User: The target is CheY from Cyanophyceae: MANILVVDDSSLYLELARQALVDHGHQVELANNGQEALQSVANKKPDLILLDIVMPEMNGYDVLRSLKKSAENATIPVILCSTKGEDFDKYWGLKQGANAYLTKPYEPTELLLLVQEQLTAARNS

The starting minibinder is: QSEKERLRRKLMEEFVDELHDIVEENGGKITEEAFEEWVKKAEKKGLDYEEFRKFVKDLYNYFFGQ

Predicted complex (target, then binder):
Amino acid sequence: MANILVVDDSSLYLELARQALVDHGHQVELANNGQEALQSVANKKPDLILLDIVMPEMNGYDVLRSLKKSAENATIPVILCSTKGEDFDKYWGLKQGANAYLTKPYEPTELLLLVQEQLTAARNS
Amino acid sequence: QSEKERLRRKLMEEFVDELHDIVEENGGKITEEAFEEWVKKAEKKGLDYEEFRKFVKDLYNYFFGQ
Repeated sequence: MANILVVDDSSLYLELARQALVDHGHQVELANNGQEALQSVANKKPDLILLDIVMPEMNGYDVLRSLKKSAENATIPVILCSTKGEDFDKYWGLKQGANAYLTKPYEPTELLLLVQEQLTAARNS
Repeated sequence: QSEKERLRRKLMEEFVDELHDIVEENGGKITEEAFEEWVKKAEKKGLDYEEFRKFVKDLYNYFFGQ
């Protein structure tokens, strides 16, 4: 269905997301840090990015900012992911240019629904 | 009722928007002094509660942490 980049420094969340997305018919690329994520985007533009916020050195907001500097990549829908699920953190993430916000821990079905919503929104805009 | 909650949310959005503008004008950065002034301003306007303080702590780590 779509090419999805999952970015998370947790091997647990990388595998959780990969398994759910592949089982639902998506192609998945993985990155375990921000530098690797940006290289992956440059190599192959994904249809959607699931992006963890808290990562060492280059956090998710740094990655998001870098994506938005490129006209080609600025339109890629980004779902931010974090244990920080309060209204302030969500609003801040959306102001940074994210399209949606997923709070850890999440169920695979919650991820799949949000991914489908964002892929649909991107196709219809 | 929910009018008080809507006013609080609108105030939150205004202050988060203000912080975003400061950070964007400074290339994604902010000084500790400017951050502290923003915090004090928000607290004086009624954002001095647990959720706001947690957010401030998160942002402090984001901007000034390792």

Advisor: The structures and binding effects are computed, not measured, and may be mistaken.

User: What happens with binder replacements His20 to Ser and Asp58 to Arg?

Advisor: Predicted affinity increases, making this the baseline. Ser20, like histidine, rests against target Lys95 and hydrogen-bonds to target Gln96. Asp58 pairs with target Lys84 but sits near the target's negative Asp89, whereas Arg58 forms a salt bridge with Asp89. Turning repulsion into attraction may help, though this round cannot separate the replacements.

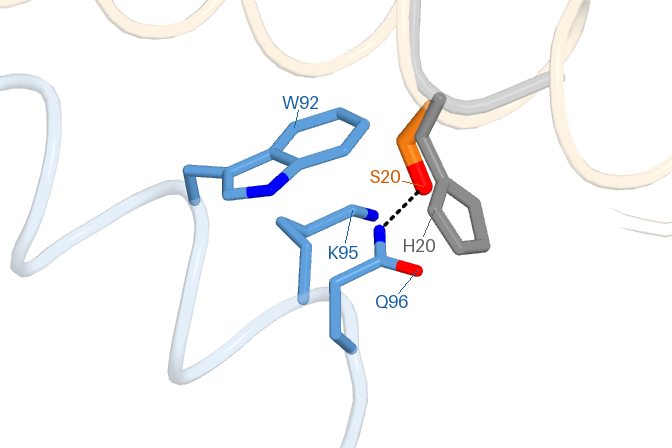
His20 to Ser, with the old side chain gray, the new one orange, and target Trp92, Lys95 and Gln96 blue. Dashes in these pictures mark polar contacts in a single prediction; a bond that most other predictions lack is treated as absent in the text.

User: What about Ser20 to Glu?

Advisor: Computed binding goes down, so Ser20 stays. Glutamate at this first-helix position keeps the same interactions with target Lys95 and Gln96, leaving the decline unexplained.

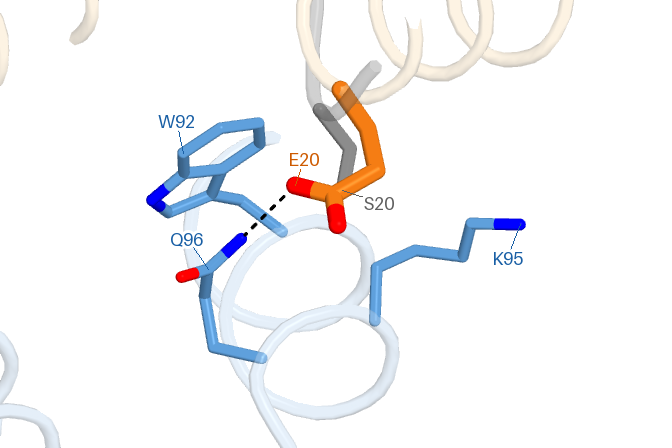
Ser20 to Glu beside target Trp92, Lys95 and Gln96.

User: And Glu13 to Met, on the same helix?

Advisor: Predicted affinity is about the same, and the baseline stands. Both side chains lie against target Tyr91, suggesting that this contact does not need a charge.

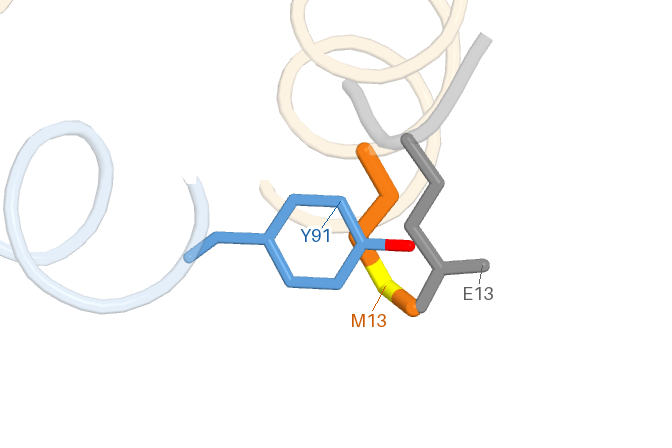
Glu13 to Met beside target Tyr91.

User: How do Gly28 to Gln, Arg58 to Tyr and Leu59 to Ile fare together?

Advisor: Computed binding goes down sharply, and none is kept. In the baseline, loop residue Gly28 grazes target Arg65, while on the third helix Arg58 pairs with target Asp89 and Leu59 meets target Trp92. The variant has no reliable placement, so its contacts are unknown. Tyrosine cannot supply the salt bridge, but any of the replacements could contribute.

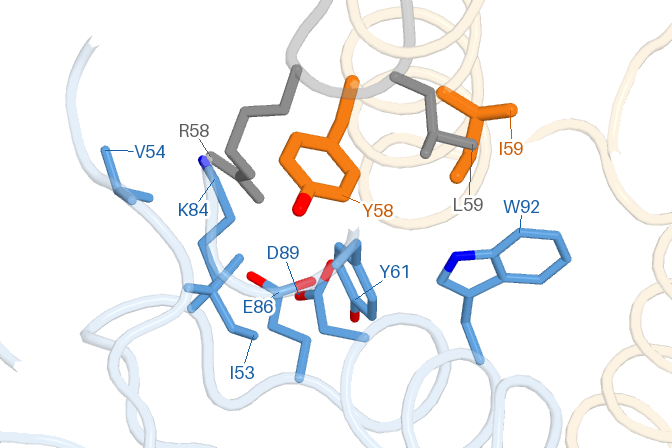
Arg58 to Tyr and Leu59 to Ile, with target residues including Lys84, Asp89 and Trp92.

User: What does Phe52 to Met do?

Advisor: It decreases predicted affinity, so Phe52 remains. Either residue reaches target Phe88 from the third helix, but a flexible methionine may fit that ring less well than another ring does. Elsewhere, binder Glu51 loses its hydrogen bond to the backbone of target Asp87, and binder Arg9 gains contact with Asp87.

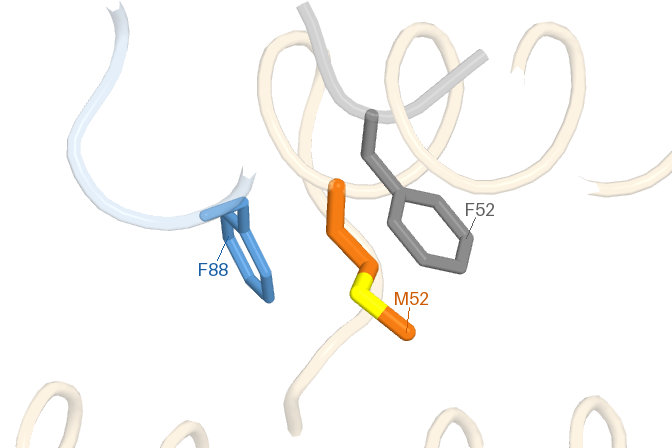
Phe52 to Met beside target Phe88.

User: Suppose a round combines Glu13 to Ile, Phe55 to Asn and Tyr62 to Glu?

Advisor: Computed binding goes down, leaving the baseline in place. Ile13 still meets target Tyr91. On the third helix, Phe55 spans target Phe88, Asp89 and Trp92, but Asn55 reaches only Phe88. Tyr62 lies against target Asn59, Tyr61, Asp62 and Arg65, hydrogen-bonding to the last, while Glu62 just brushes Asn59. The binder also shifts on the target. Lost aromatic packing is a plausible cause, though no replacement is isolated.

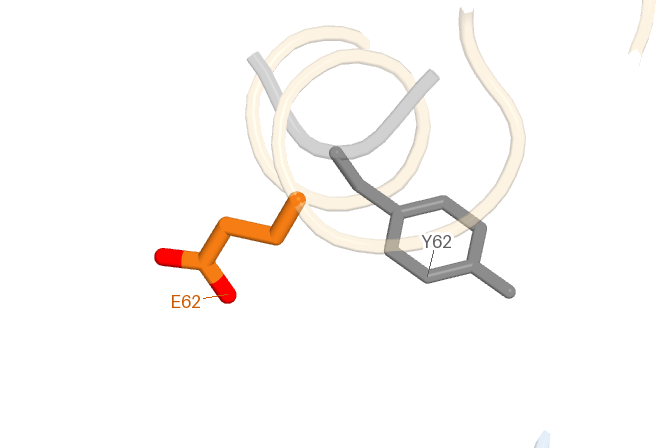
Tyr62 to Glu, with the old binder overlaid on the new pose and no target residue close enough to draw.

User: What about Leu19 to Met with Tyr62 to Ile?

Advisor: Predicted affinity decreases, and neither carries forward. Met19 preserves leucine's contact from the first helix to target Trp92. Ile62 keeps only target Tyr61 among tyrosine's partners, and its side chain cannot hydrogen-bond. That may be the cost, although Met19 could share responsibility.

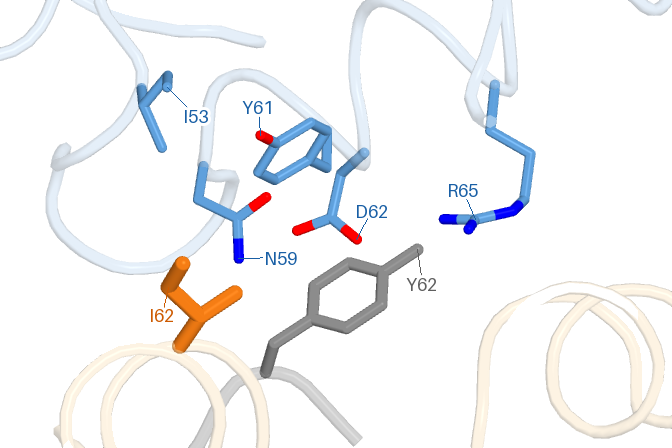
Tyr62 to Ile, with target residues including Asn59, Tyr61, Asp62 and Arg65.

User: And Phe52 to Leu?

Advisor: Computed binding goes down, so the baseline keeps Phe52. Leucine still touches target Phe88, but binder Tyr49 loses contact with that ring, and binder Glu51 loses its bond to the target backbone. Since methionine also falls short, hydrophobicity alone seems insufficient here, and the flat aromatic shape may matter.

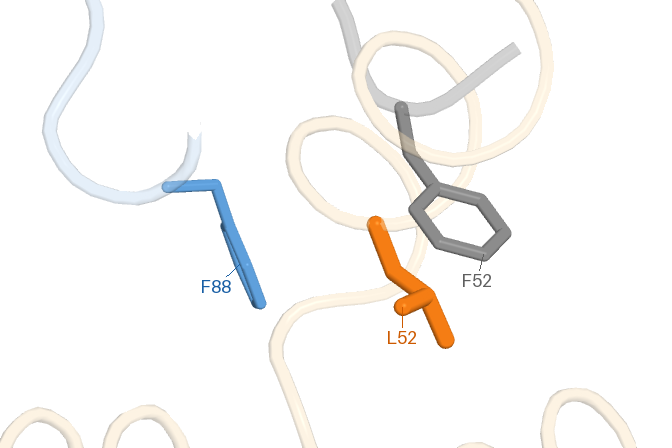
Phe52 to Leu beside target Phe88.

User: What follows from Arg9 to Lys, Glu13 to Gln and Glu51 to Tyr?

Advisor: There is a large decrease in predicted affinity, and all are dropped. In the baseline, Arg9 grazes target Asp87, Glu13 meets target Tyr91, and Glu51 lies against target Gly85 and Phe88 while bonding to the Asp87 backbone. The variant's position is too uncertain for contacts to explain the loss.

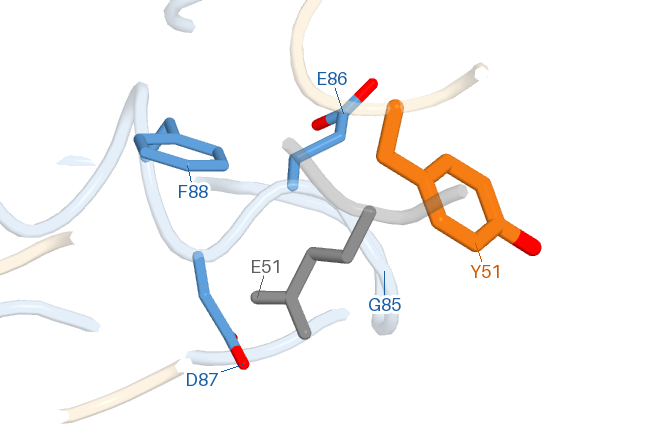
Glu51 to Tyr, with target Gly85, Glu86, Asp87 and Phe88.

User: How does Lys54 to Arg fare?

Advisor: Computed binding goes up, and Arg54 joins the baseline. Lysine at this third-helix position has no lasting target contact, whereas arginine forms a salt bridge with target Glu86. Both are positive, so arginine's longer reach and broader charged group probably make the difference. Binder Glu51 also gains a hydrogen bond to the backbone of target Phe88, while binder Arg58 comes near the target's positive Lys84.

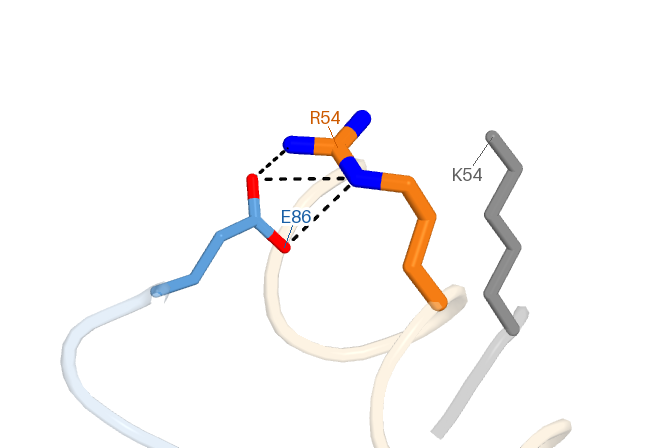
Lys54 to Arg beside target Glu86.

User: What about Phe15 to Ile, Leu59 to Ile and Tyr62 to Gln?

Advisor: Predicted affinity increases greatly, and all three enter the baseline. On the first helix, Phe15 has no steady partner, and Ile15 only brushes target Phe88. Ile59 keeps leucine's contact with target Trp92. Tyr62 touches target Asn59 and Tyr61 in the outgoing baseline, while Gln62 touches Tyr61 and Trp92 and hydrogen-bonds to Trp92. An amide can accept a bond from tryptophan's ring NH, which could explain some of the gain, but the credit belongs to the set.

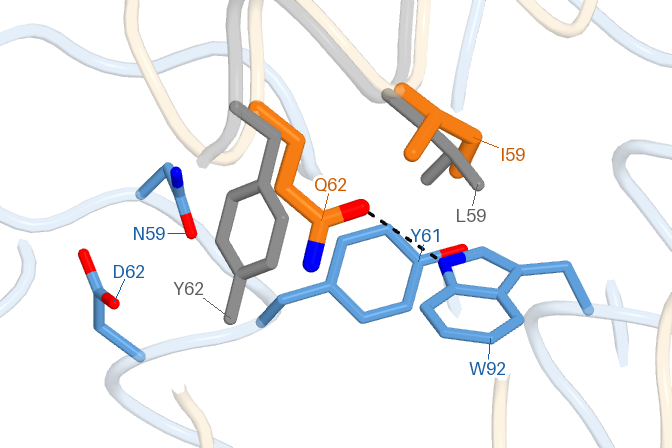
Tyr62 to Gln and Leu59 to Ile, with target Asn59, Tyr61, Asp62 and Trp92.

User: And Glu25 to Ala with Glu51 to Ala?

Advisor: Computed binding holds roughly level, so the baseline stays. Position 25, on the first helix, has no stable target contact either way. Ala51 keeps target Phe88 but gives up contact with target Glu86 and the bond to the target Asp87 backbone. It also removes a negative charge near those two acids, so loss and relief may cancel.

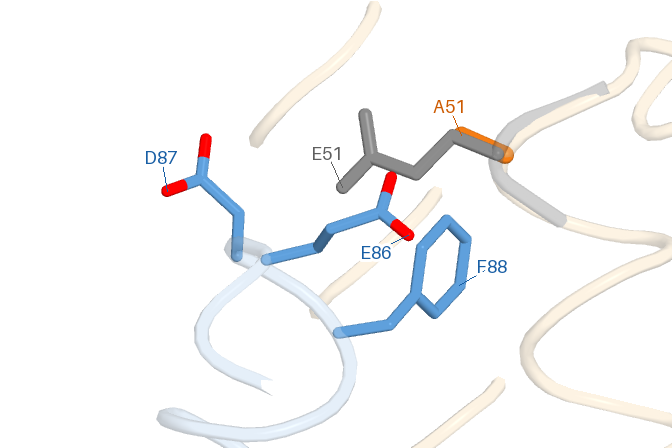
Glu51 to Ala, with target Glu86, Asp87 and Phe88.

User: What does Glu51 to Ala do alone?

Advisor: Predicted affinity is again essentially unchanged, and Glu51 stays. Ala51 touches only target Phe88, while packing against target Asp89 passes from binder Phe55 to binder Arg58. Glutamate apparently offers little net benefit despite its hydrogen bond.

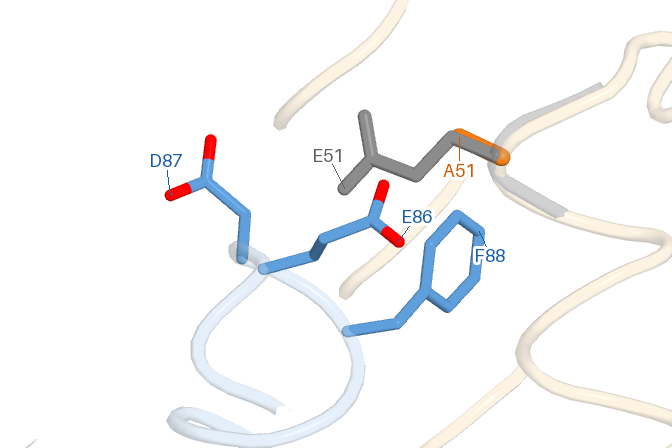
Glu51 to Ala beside target Glu86, Asp87 and Phe88.

User: What happens with Arg54 to Lys?

Advisor: Computed binding goes down, so Arg54 is retained. The salt bridge with target Glu86 fades to a glancing touch. This reversal supports the inference that arginine's geometry matters beyond its charge.

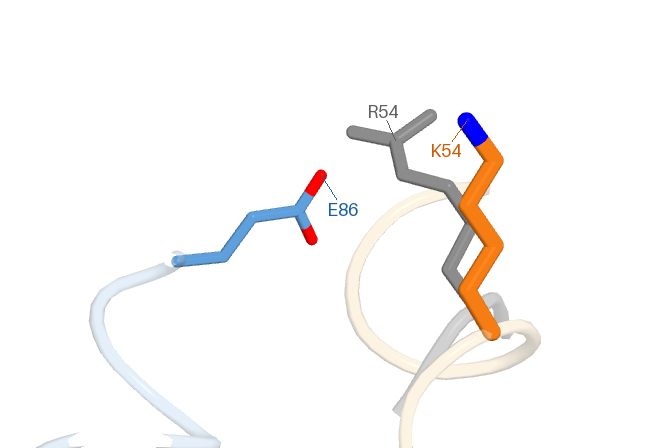
Arg54 to Lys beside target Glu86.

User: How about Phe63 to Ile?

Advisor: Predicted affinity decreases steeply, and Phe63 stays. Its ring, near the end of the third helix, rests on target Trp92, whereas isoleucine makes no steady target contact. The salt bridge between binder Glu24 and target Arg65 also disappears. The shorter, branched side chain seems unable to secure this end of the interface.

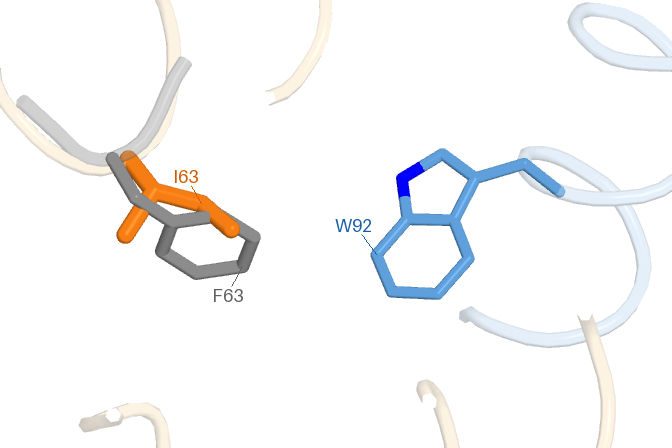
Phe63 to Ile beside target Trp92.

User: And Arg54 to His?

Advisor: With histidine, computed binding goes down, so the baseline is unchanged. The bridge to target Glu86 vanishes, with no lasting contact in its place, probably because histidine is shorter and mostly uncharged.

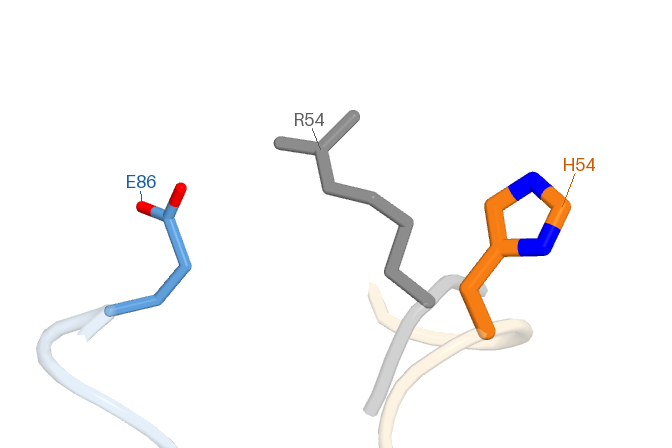
Arg54 to His beside target Glu86.

User: What about Glu13 to Ile with Glu51 to Ala?

Advisor: This round leaves predicted affinity about where it is, and neither replacement is adopted. Ile13 meets target Tyr91 as glutamate does. Ala51 loses the bond to the target Asp87 backbone and only skims target Glu86 and Phe88. Neither binder glutamate appears essential.

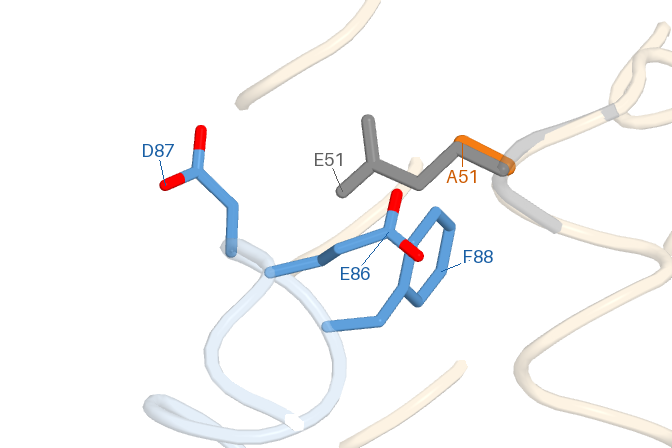
Glu51 to Ala near target Glu86, Asp87 and Phe88.

User: Which design comes out best overall?

Advisor: It carries Phe15 to Ile, His20 to Ser, Lys54 to Arg, Asp58 to Arg, Leu59 to Ile and Tyr62 to Gln. Its predicted affinity is far above the starting design's, and its interface is modelled with confidence.

Its sequence is: QSEKERLRRKLMEEIVDELSDIVEENGGKITEEAFEEWVKKAEKKGLDYEEFRRFVKRIYNQFFGQ

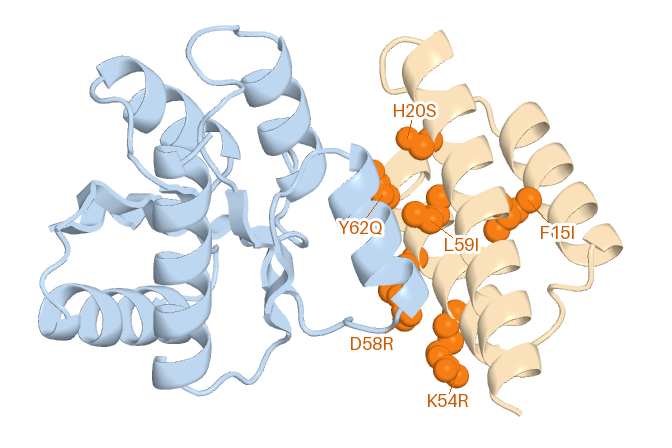
The whole final complex, with the target pale blue, the binder pale orange and the changed side chains as orange spheres.

User: What does this target want from a binder?

Advisor: The predictions favor a hydrophobic cover over target Phe88, Tyr91 and Trp92. Binder Met12, Val16, Leu19, Tyr49 and Ile59 contribute, along with phenylalanines at 52, 55 and 63. Single replacements support keeping the rings at 52 and especially 63, while the evidence for 55 comes from a combined round.

Around that core, they favor binder Arg54 reaching target Glu86. Binder Arg58, which finally bridges target Glu86 and Asp89, and binder Gln62, which hydrogen-bonds to target Trp92, also look suitable, though each arrives with other replacements. Binder Asp17 and Glu24 supply acidic partners for target Lys95 and Arg65, and binder Ser20 bonds to target Gln96.

Binder position 13 tolerates methionine or isoleucine, and 51 tolerates alanine. The predictions argue against glutamate at 20, lysine or histidine at 54, and trading the rings at 52 or 63 for nonaromatic side chains.